The target is a tail assembly chaperone. Its binding site is mostly helical, with hydrophobic side chains lying among acidic and basic ones.

Target sequence: MILQTANGPKEIKVADLDFTNLMCDLEDHDVDVMGLLDDDTRENMKIFKTIRAIIAVLTGTKDLTKAGKILSEHLKYGGSMDEVMEAFTEAMKTAGFGEEAEEPPKSGGKKTKAATE

The binder is an antibody Fv, starting from: VH: DVQLQESGPSLVKPSQTLSLTCSVTGDSVSKKFWSWIRKFPGNRLEYMGYVFITGSSSYNPSLKSRISITRDTSKNQYYLDLNSVTTEDTATYYCANGWLEYWGQGTLVTVSA VL: DIVLTQSPATLSVTPGNSVSLSCRASQSDEMAFHWYQQKSHESPRLLIKFVSILDSGIPSRFSGSGSGTDFTLSINSVETEDFGMYFCQQSDFPRATFGGGTKLEIK

The two are predicted to dock like this:
Amino acid sequence: MILQTANGPKEIKVADLDFTNLMCDLEDHDVDVMGLLDDDTRENMKIFKTIRAIIAVLTGTKDLTKAGKILSEHLKYGGSMDEVMEAFTEAMKTAGFGEEAEEPPKSGGKKTKAATE
Amino acid sequence: DVQLQESGPSLVKPSQTLSLTCSVTGDSVSKKFWSWIRKFPGNRLEYMGYVFITGSSSYNPSLKSRISITRDTSKNQYYLDLNSVTTEDTATYYCANGWLEYWGQGTLVTVSA
Amino acid sequence: DIVLTQSPATLSVTPGNSVSLSCRASQSDEMAFHWYQQKSHESPRLLIKFVSILDSGIPSRFSGSGSGTDFTLSINSVETEDFGMYFCQQSDFPRATFGGGTKLEIK
Repeated sequence: MILQTANGPKEIKVADLDFTNLMCDLEDHDVDVMGLLDDDTRENMKIFKTIRAIIAVLTGTKDLTKAGKILSEHLKYGGSMDEVMEAFTEAMKTAGFGEEAEEPPKSGGKKTKAATE
Repeated sequence: DVQLQESGPSLVKPSQTLSLTCSVTGDSVSKKFWSWIRKFPGNRLEYMGYVFITGSSSYNPSLKSRISITRDTSKNQYYLDLNSVTTEDTATYYCANGWLEYWGQGTLVTVSA
Repeated sequence: DIVLTQSPATLSVTPGNSVSLSCRASQSDEMAFHWYQQKSHESPRLLIKFVSILDSGIPSRFSGSGSGTDFTLSINSVETEDFGMYFCQQSDFPRATFGGGTKLEIK
């Protein structure tokens, strides 16, 4: 993941992270990672708090306020929210989470038979 | 250059399902999350929900019993289905990226007998 | 849900003058706060993200500020292209909400 800063771009090597420790660190910031994977609980998820927690863990700040400042700087210097989400999603897929075809079916506004696999 | 385009019927009868398609060009539906928003007569905007990067979806609780947002990554499209519509669902419907940074042109859907 | 109250509902201004639009949130929390412009028959256009960050391509006469529950969009030296609707928005997805809008019109 590339974070944009006032001093130029900074690379965070997401592929080298231990996903188990990442999950534990996210729980320490009250991020429900299973809520990202479970349709029934996602409706209550604070997506911007989740993004700040992801940044906190990936940068090692351990402070959501500092993570928020890092995010704001990233956006100010041309970075995108999508870059952060793509990096997190790739980390989850590498660890075997979040594969679309293997999620259990859940109730929704339409039958989810494509997702029942 | 990313473009989003809503398509579907402009007139739907009460009790039917409103079904809309958002076609995305210049970006990948599978790599981002994508939103639906509607604007009622009188300039009230309502966030409806999103389909997430994993293909799972999340909805405004006010709509959860009636709404479904899905995607087809092979067509680079995502969809809105709103069941059991009434005249109060008459609105302009927008697709947008998940962060609401860029929006489609909008499509007016009228619910009338 | 977080209610966003915009004031005034309508603001009449002569081009060249400066204006401020108000948005008040019903509660303070860790929400992201944004401003949109919508002209007749157009889609909403993001102006200001995260209270004060100008979106790419937005003229520098637009600025945002605020803290707690009170947020302001300022337009320095209004131009004729600026007339239209302005909405504030908080991004507690999927419970995101919008303000009721302020119409900026020519005096």

Binder residues are marked HC (heavy chain) or LC (light chain) and numbered sequentially along each chain; unmarked residues belong to the target. Nothing here is measured: all structures and outcomes are computed predictions. Each step modifies the incumbent, the best design so far.

## Step 1: LC E30I

LC Glu30, in CDR-L1, forms a salt bridge with Arg52. Provided isoleucine replaces it, the binder's hold is predicted to loosen. No reliable pose emerges, but a hydrophobic side chain may be ill suited to this charged spot.

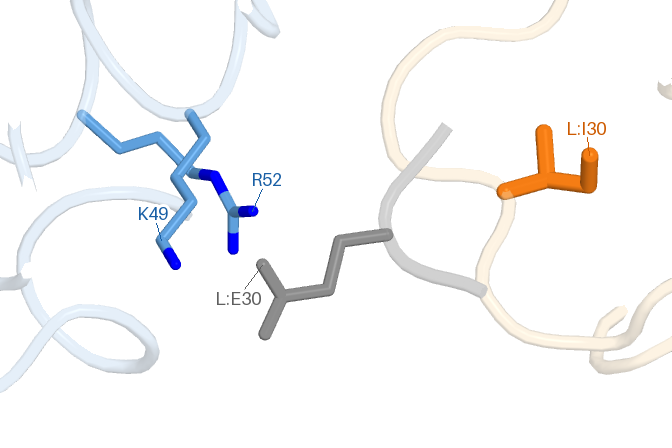
LC E30I overlaid on the earlier pose, with the old side chain gray, the new one orange, and target Lys49 and Arg52 blue. In every panel, a dashed line is a polar contact in that particular model; the text goes by what most predictions agree on, which may be fewer bonds.

## Step 2: LC E30L

Leucine replaces the same partner of Arg52. This binder is expected to bind less avidly than the incumbent. Its placement is uncertain too, and the similar outcome suggests that hydrophobicity matters more here than branching.

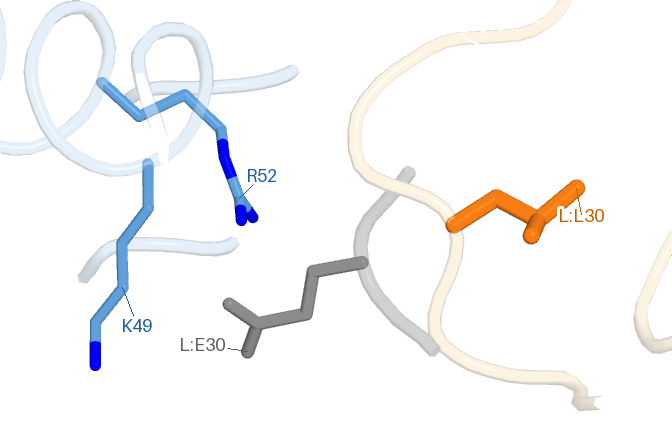
LC E30L overlaid on the earlier pose, with Lys49 and Arg52.

## Step 3: LC S91N

LC Ser91, in CDR-L3, has no stable target contact. With asparagine, the modelled binder appears to bind about as tightly, and the incumbent stays. The new residue also makes no lasting contact. HC Lys31 gains contact with Glu86 while LC Glu30 loses its salt bridge, changes that may offset each other.

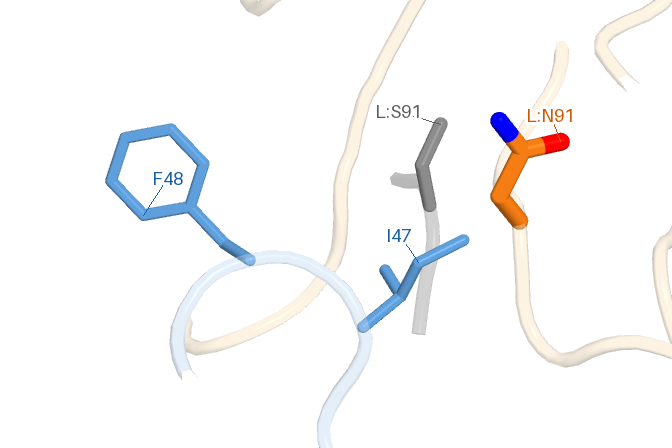
LC S91N, with Ile47 and Phe48.

## Step 4: HC S58D

HC Ser58, in CDR-H2, grazes Arg42 and Glu43. Aspartate here is predicted to hinder binding. Its contacts cannot be assigned, though repulsion from Glu43 could outweigh attraction to Arg42.

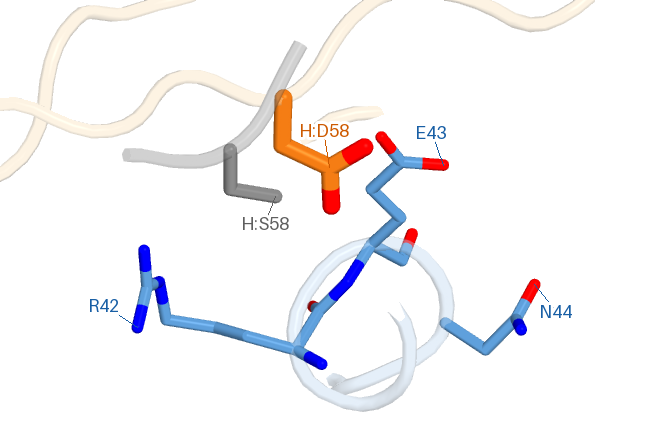
HC S58D, with Arg42, Glu43 and Asn44.

## Step 5: HC W99Y, LC E30Y, LC I53V

HC Trp99, in CDR-H3, rests against Ile47, Ile51, Met81 and Met85 and hydrogen-bonds to Asp82. LC Glu30 pairs with Arg52, and LC Ile53, in CDR-L2, meets Ser72 and Leu75. With all three substitutions present, the predicted hold loosens greatly. No dependable pose results. Smaller side chains at HC 99 and LC 53 may cover the hydrophobic surface poorly, but no single substitution can be blamed.

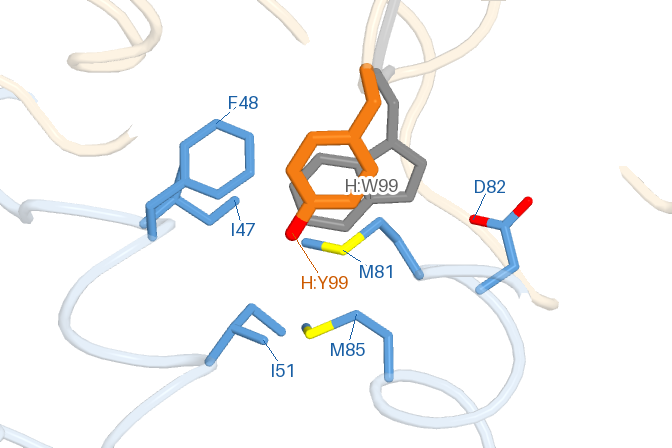
HC W99Y overlaid on the earlier pose, with Ile47, Phe48, Ile51, Met81, Asp82 and Met85.

## Step 6: LC S91L

Leucine replaces LC Ser91, which lacks a steady target partner. This binder is expected to bind more avidly than the incumbent, and succeeds it. Leucine makes no stable contact either, but the pose shifts: HC Ser58 hydrogen-bonds to Glu43, and the LC Glu30 salt bridge is lost. The benefit is probably indirect, perhaps through loop packing, and that bridge seems dispensable.

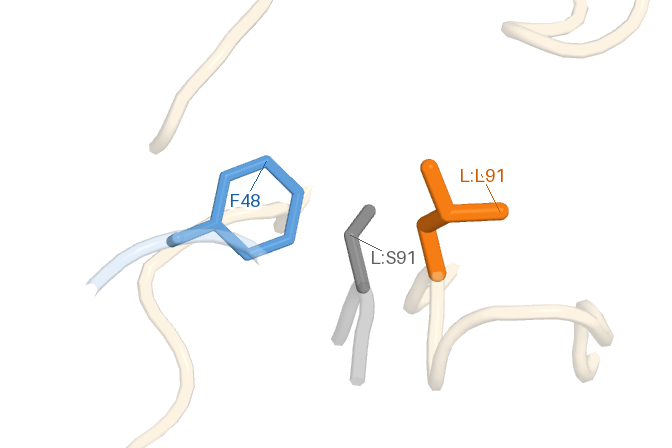
LC S91L, with Phe48.

## Step 7: LC D29E, LC F93W, LC P94A

LC Asp29, in CDR-L1, has no persistent contact; in CDR-L3, LC Phe93 touches Ile47 and LC Pro94 touches Glu43. With these substitutions, the modelled binder appears to bind more tightly, and all three are kept.

In a shifted pose, LC Trp93 reaches Leu36, Arg42, Glu43, Met45, Ile47, Thr50 and Met85. LC Ala94 still meets Glu43, LC Glu29 brushes Lys46, and LC Glu30 gains contact with Phe48. The larger indole plausibly fills more of the site, although its contribution is not isolated.

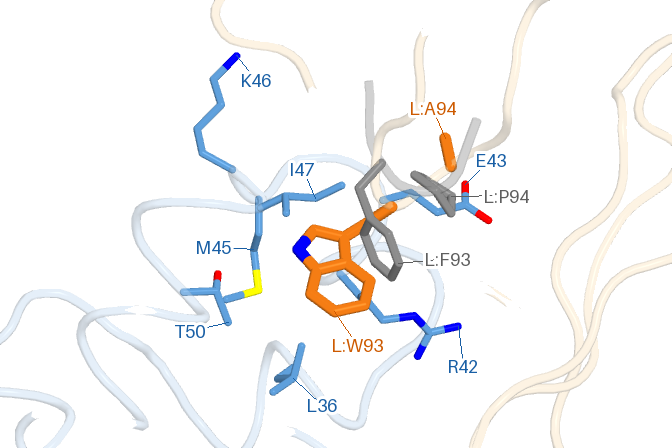
LC F93W and LC P94A, with Leu36, Arg42, Glu43, Met45, Lys46, Ile47 and Thr50.

## Step 8: HC V29I

HC Val29, in CDR-H1, does not steadily engage the target. Isoleucine is computed to be roughly binding-neutral and is not kept. It also lacks a target partner. HC Glu101 gains a hydrogen bond to the Met81 backbone as HC Trp99 loses its bond to Asp82, possibly an even trade.

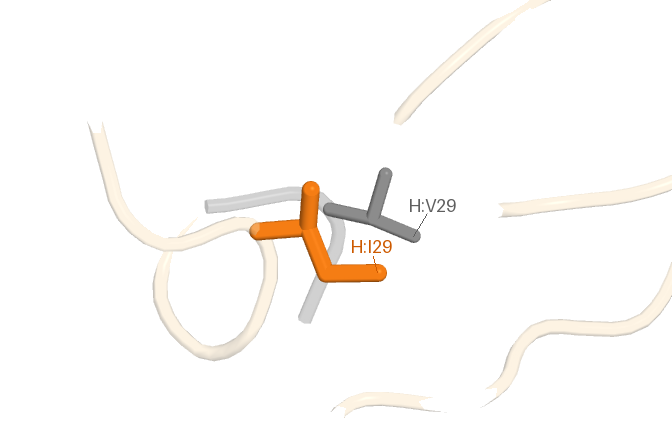
HC V29I, with no target residue near enough to draw.

## Step 9: HC S57A

HC Ser57, in CDR-H2, lightly touches Asp39. With alanine present, the predicted hold stays about the same, and the incumbent remains. Alanine makes the same faint contact, suggesting that the hydroxyl contributes little.

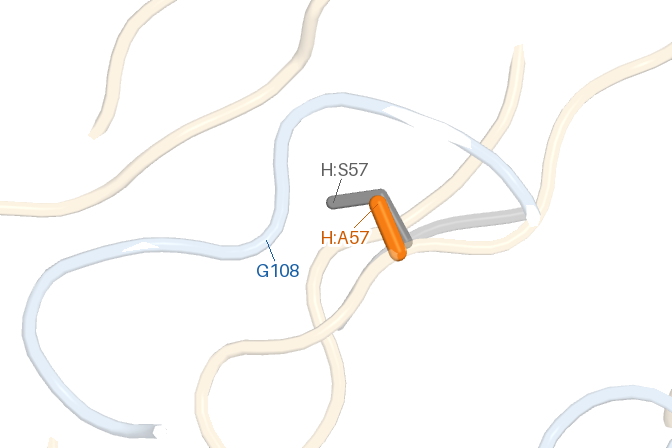
HC S57A, with Gly108.

## Step 10: LC A96S

LC Ala96, in CDR-L3, makes no lasting target contact. The binder with serine is expected to bind more avidly, and becomes the incumbent.

Serine finds no target partner, but the pose moves. HC Tyr50 hydrogen-bonds to Glu43, and HC Glu101 settles against Met81 and bonds to its backbone. Hydrogen bonds from HC Ser58 to Glu43, HC Trp99 to Asp82 and HC Glu101 to Ser80 disappear. The gain may reflect better seating of the whole Fv.

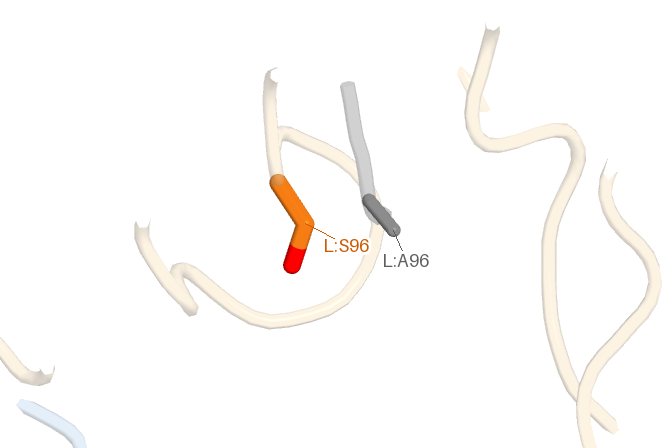
LC A96S, with no target residue within drawing range.

## Step 11: LC F33L

LC Phe33, in CDR-L1, has no stable target contact. With leucine, the modelled binder appears to bind about as tightly, so the incumbent stands. The pose shifts, but leucine likewise engages nothing on the target, which may explain the tolerance.

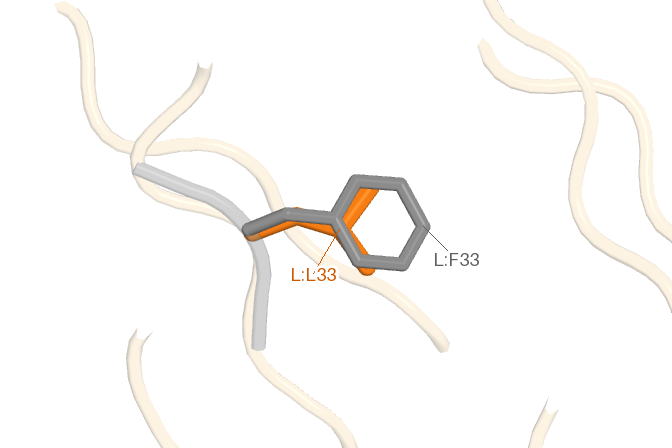
LC F33L, with no target residue close enough to show.

## Step 12: LC M31L

LC Met31, in the same loop, also lacks a steady partner. Leucine is predicted to be essentially binding-neutral and is not adopted. In an altered pose it skims Phe48, probably too lightly to matter.

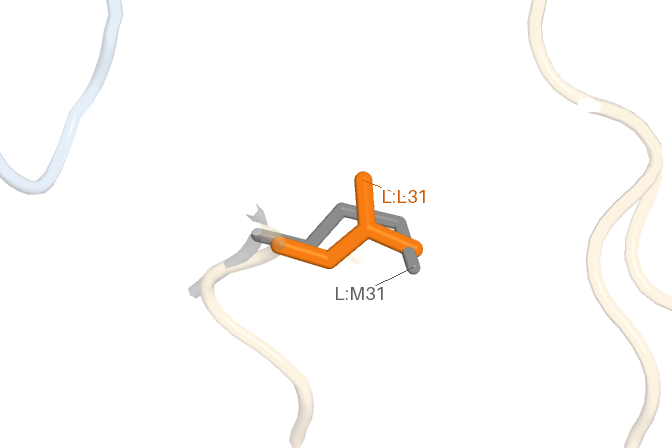
LC M31L, with the old binder overlaid on the new pose and no target residue in range.

## Step 13: LC F50Y, LC I53E, LC W93N

In CDR-L2, LC Phe50 lies against Phe48, Leu75 and Met81, and LC Ile53 against Ser72, Leu75 and Lys76. LC Trp93 contacts Arg42, Glu43 and Ile47 and hydrogen-bonds to the Arg42 and Met45 backbones. Provided all three are substituted, the hold is predicted to loosen sharply. The variant cannot be placed reliably. Each replacement is more polar, so lost hydrophobic packing is a likely shared cause.

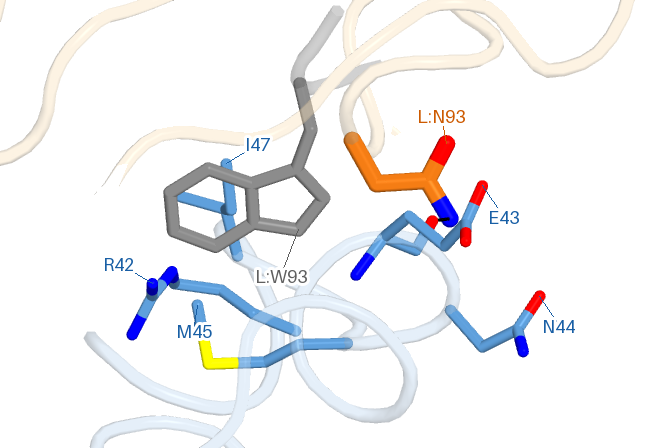
LC W93N, with Arg42, Glu43, Asn44, Met45 and Ile47.

## Step 14: HC F52L, LC E30D, LC I53Y

HC Phe52, in CDR-H2, leans on Arg42. In the incumbent, LC Glu30 touches Phe48 and again pairs with Arg52, while LC Ile53 meets Ser72, Leu75 and Lys76. The substituted binder is expected to bind less avidly.

The pose shifts, with HC Leu52 and LC Tyr53 keeping the old partners. LC Tyr53 adds a hydrogen bond to Ser72, as does HC Glu101 to Ser80. The shorter LC Asp30 loses Arg52 and only grazes Phe48. Poorer fit may outweigh the new bonds, though the three effects cannot be separated.

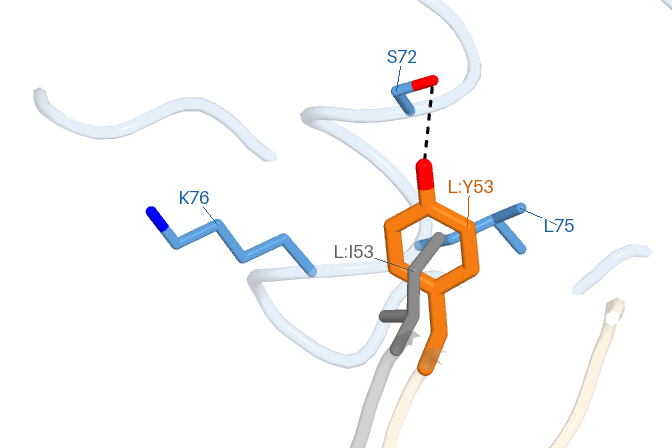
LC I53Y, with Ser72, Leu75 and Lys76.

## Step 15: HC W99F, LC E29D, LC L91F

HC Trp99 contacts Ile47, Ile51, Met81, Asp82 and Met85 and bonds to the Met81 backbone. LC Glu29 brushes Lys46, and LC Leu91 now touches Ile47. With these substitutions, the modelled binder appears to bind about as tightly, and the incumbent is retained.

As the pose shifts, HC Phe99 keeps most contacts but loses Ile51 and the hydrogen bond, while LC Phe91 still meets Ile47. LC Asp29 forms a salt bridge with Lys46, whereas LC Glu30 leaves Phe48 and Arg52. Gains and losses plausibly cancel.

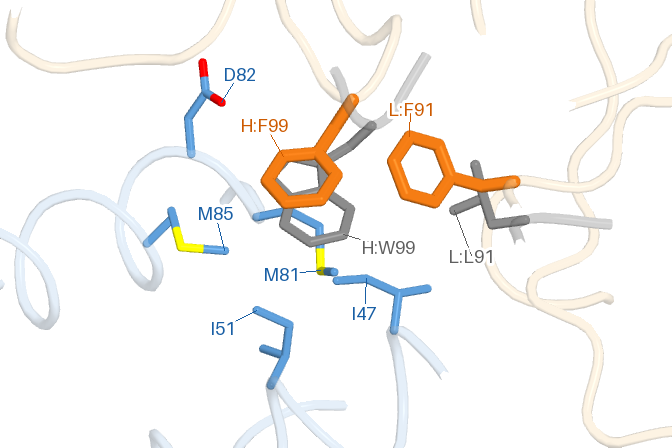
HC W99F and LC L91F, with Ile47, Ile51, Met81, Asp82 and Met85.

## The resulting design

The best design, from step 10, carries LC D29E, S91L, F93W, P94A and A96S, and is predicted to bind far better than the start.

Its sequence is: VH: DVQLQESGPSLVKPSQTLSLTCSVTGDSVSKKFWSWIRKFPGNRLEYMGYVFITGSSSYNPSLKSRISITRDTSKNQYYLDLNSVTTEDTATYYCANGWLEYWGQGTLVTVSA VL: DIVLTQSPATLSVTPGNSVSLSCRASQSEEMAFHWYQQKSHESPRLLIKFVSILDSGIPSRFSGSGSGTDFTLSINSVETEDFGMYFCQQLDWARSTFGGGTKLEIK

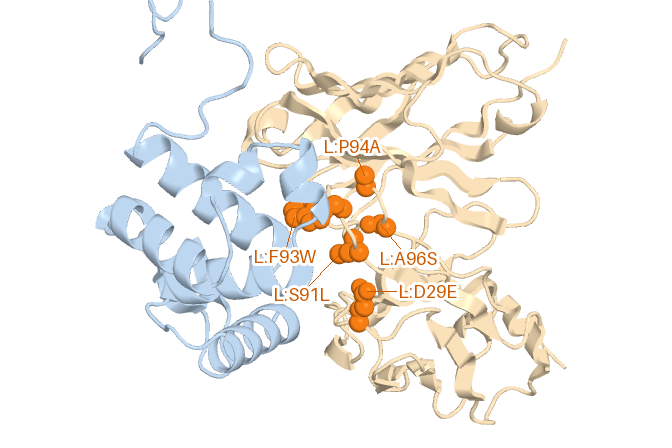
The final complex, with the target pale blue, the binder pale orange and substituted side chains as orange spheres.

## What the target wants

The predictions favor hydrophobic cover for Ile47, Phe48, Leu75, Met81 and Met85, supplied by aromatics at HC 99, LC 50 and LC 93, with isoleucine at LC 53 and leucine at LC 91. Around this core they favor complementary polar groups: HC Lys31 and HC Lys32 face Glu86 and Asp82, and CDR-H2 hydroxyls meet Asp39, Arg42 and Glu43. Serine at LC 96 appears to help indirectly.

They disfavor isoleucine or leucine in place of LC Glu30, aspartate at HC 58, and combined substitutions that make the central hydrophobic side chains smaller and more polar.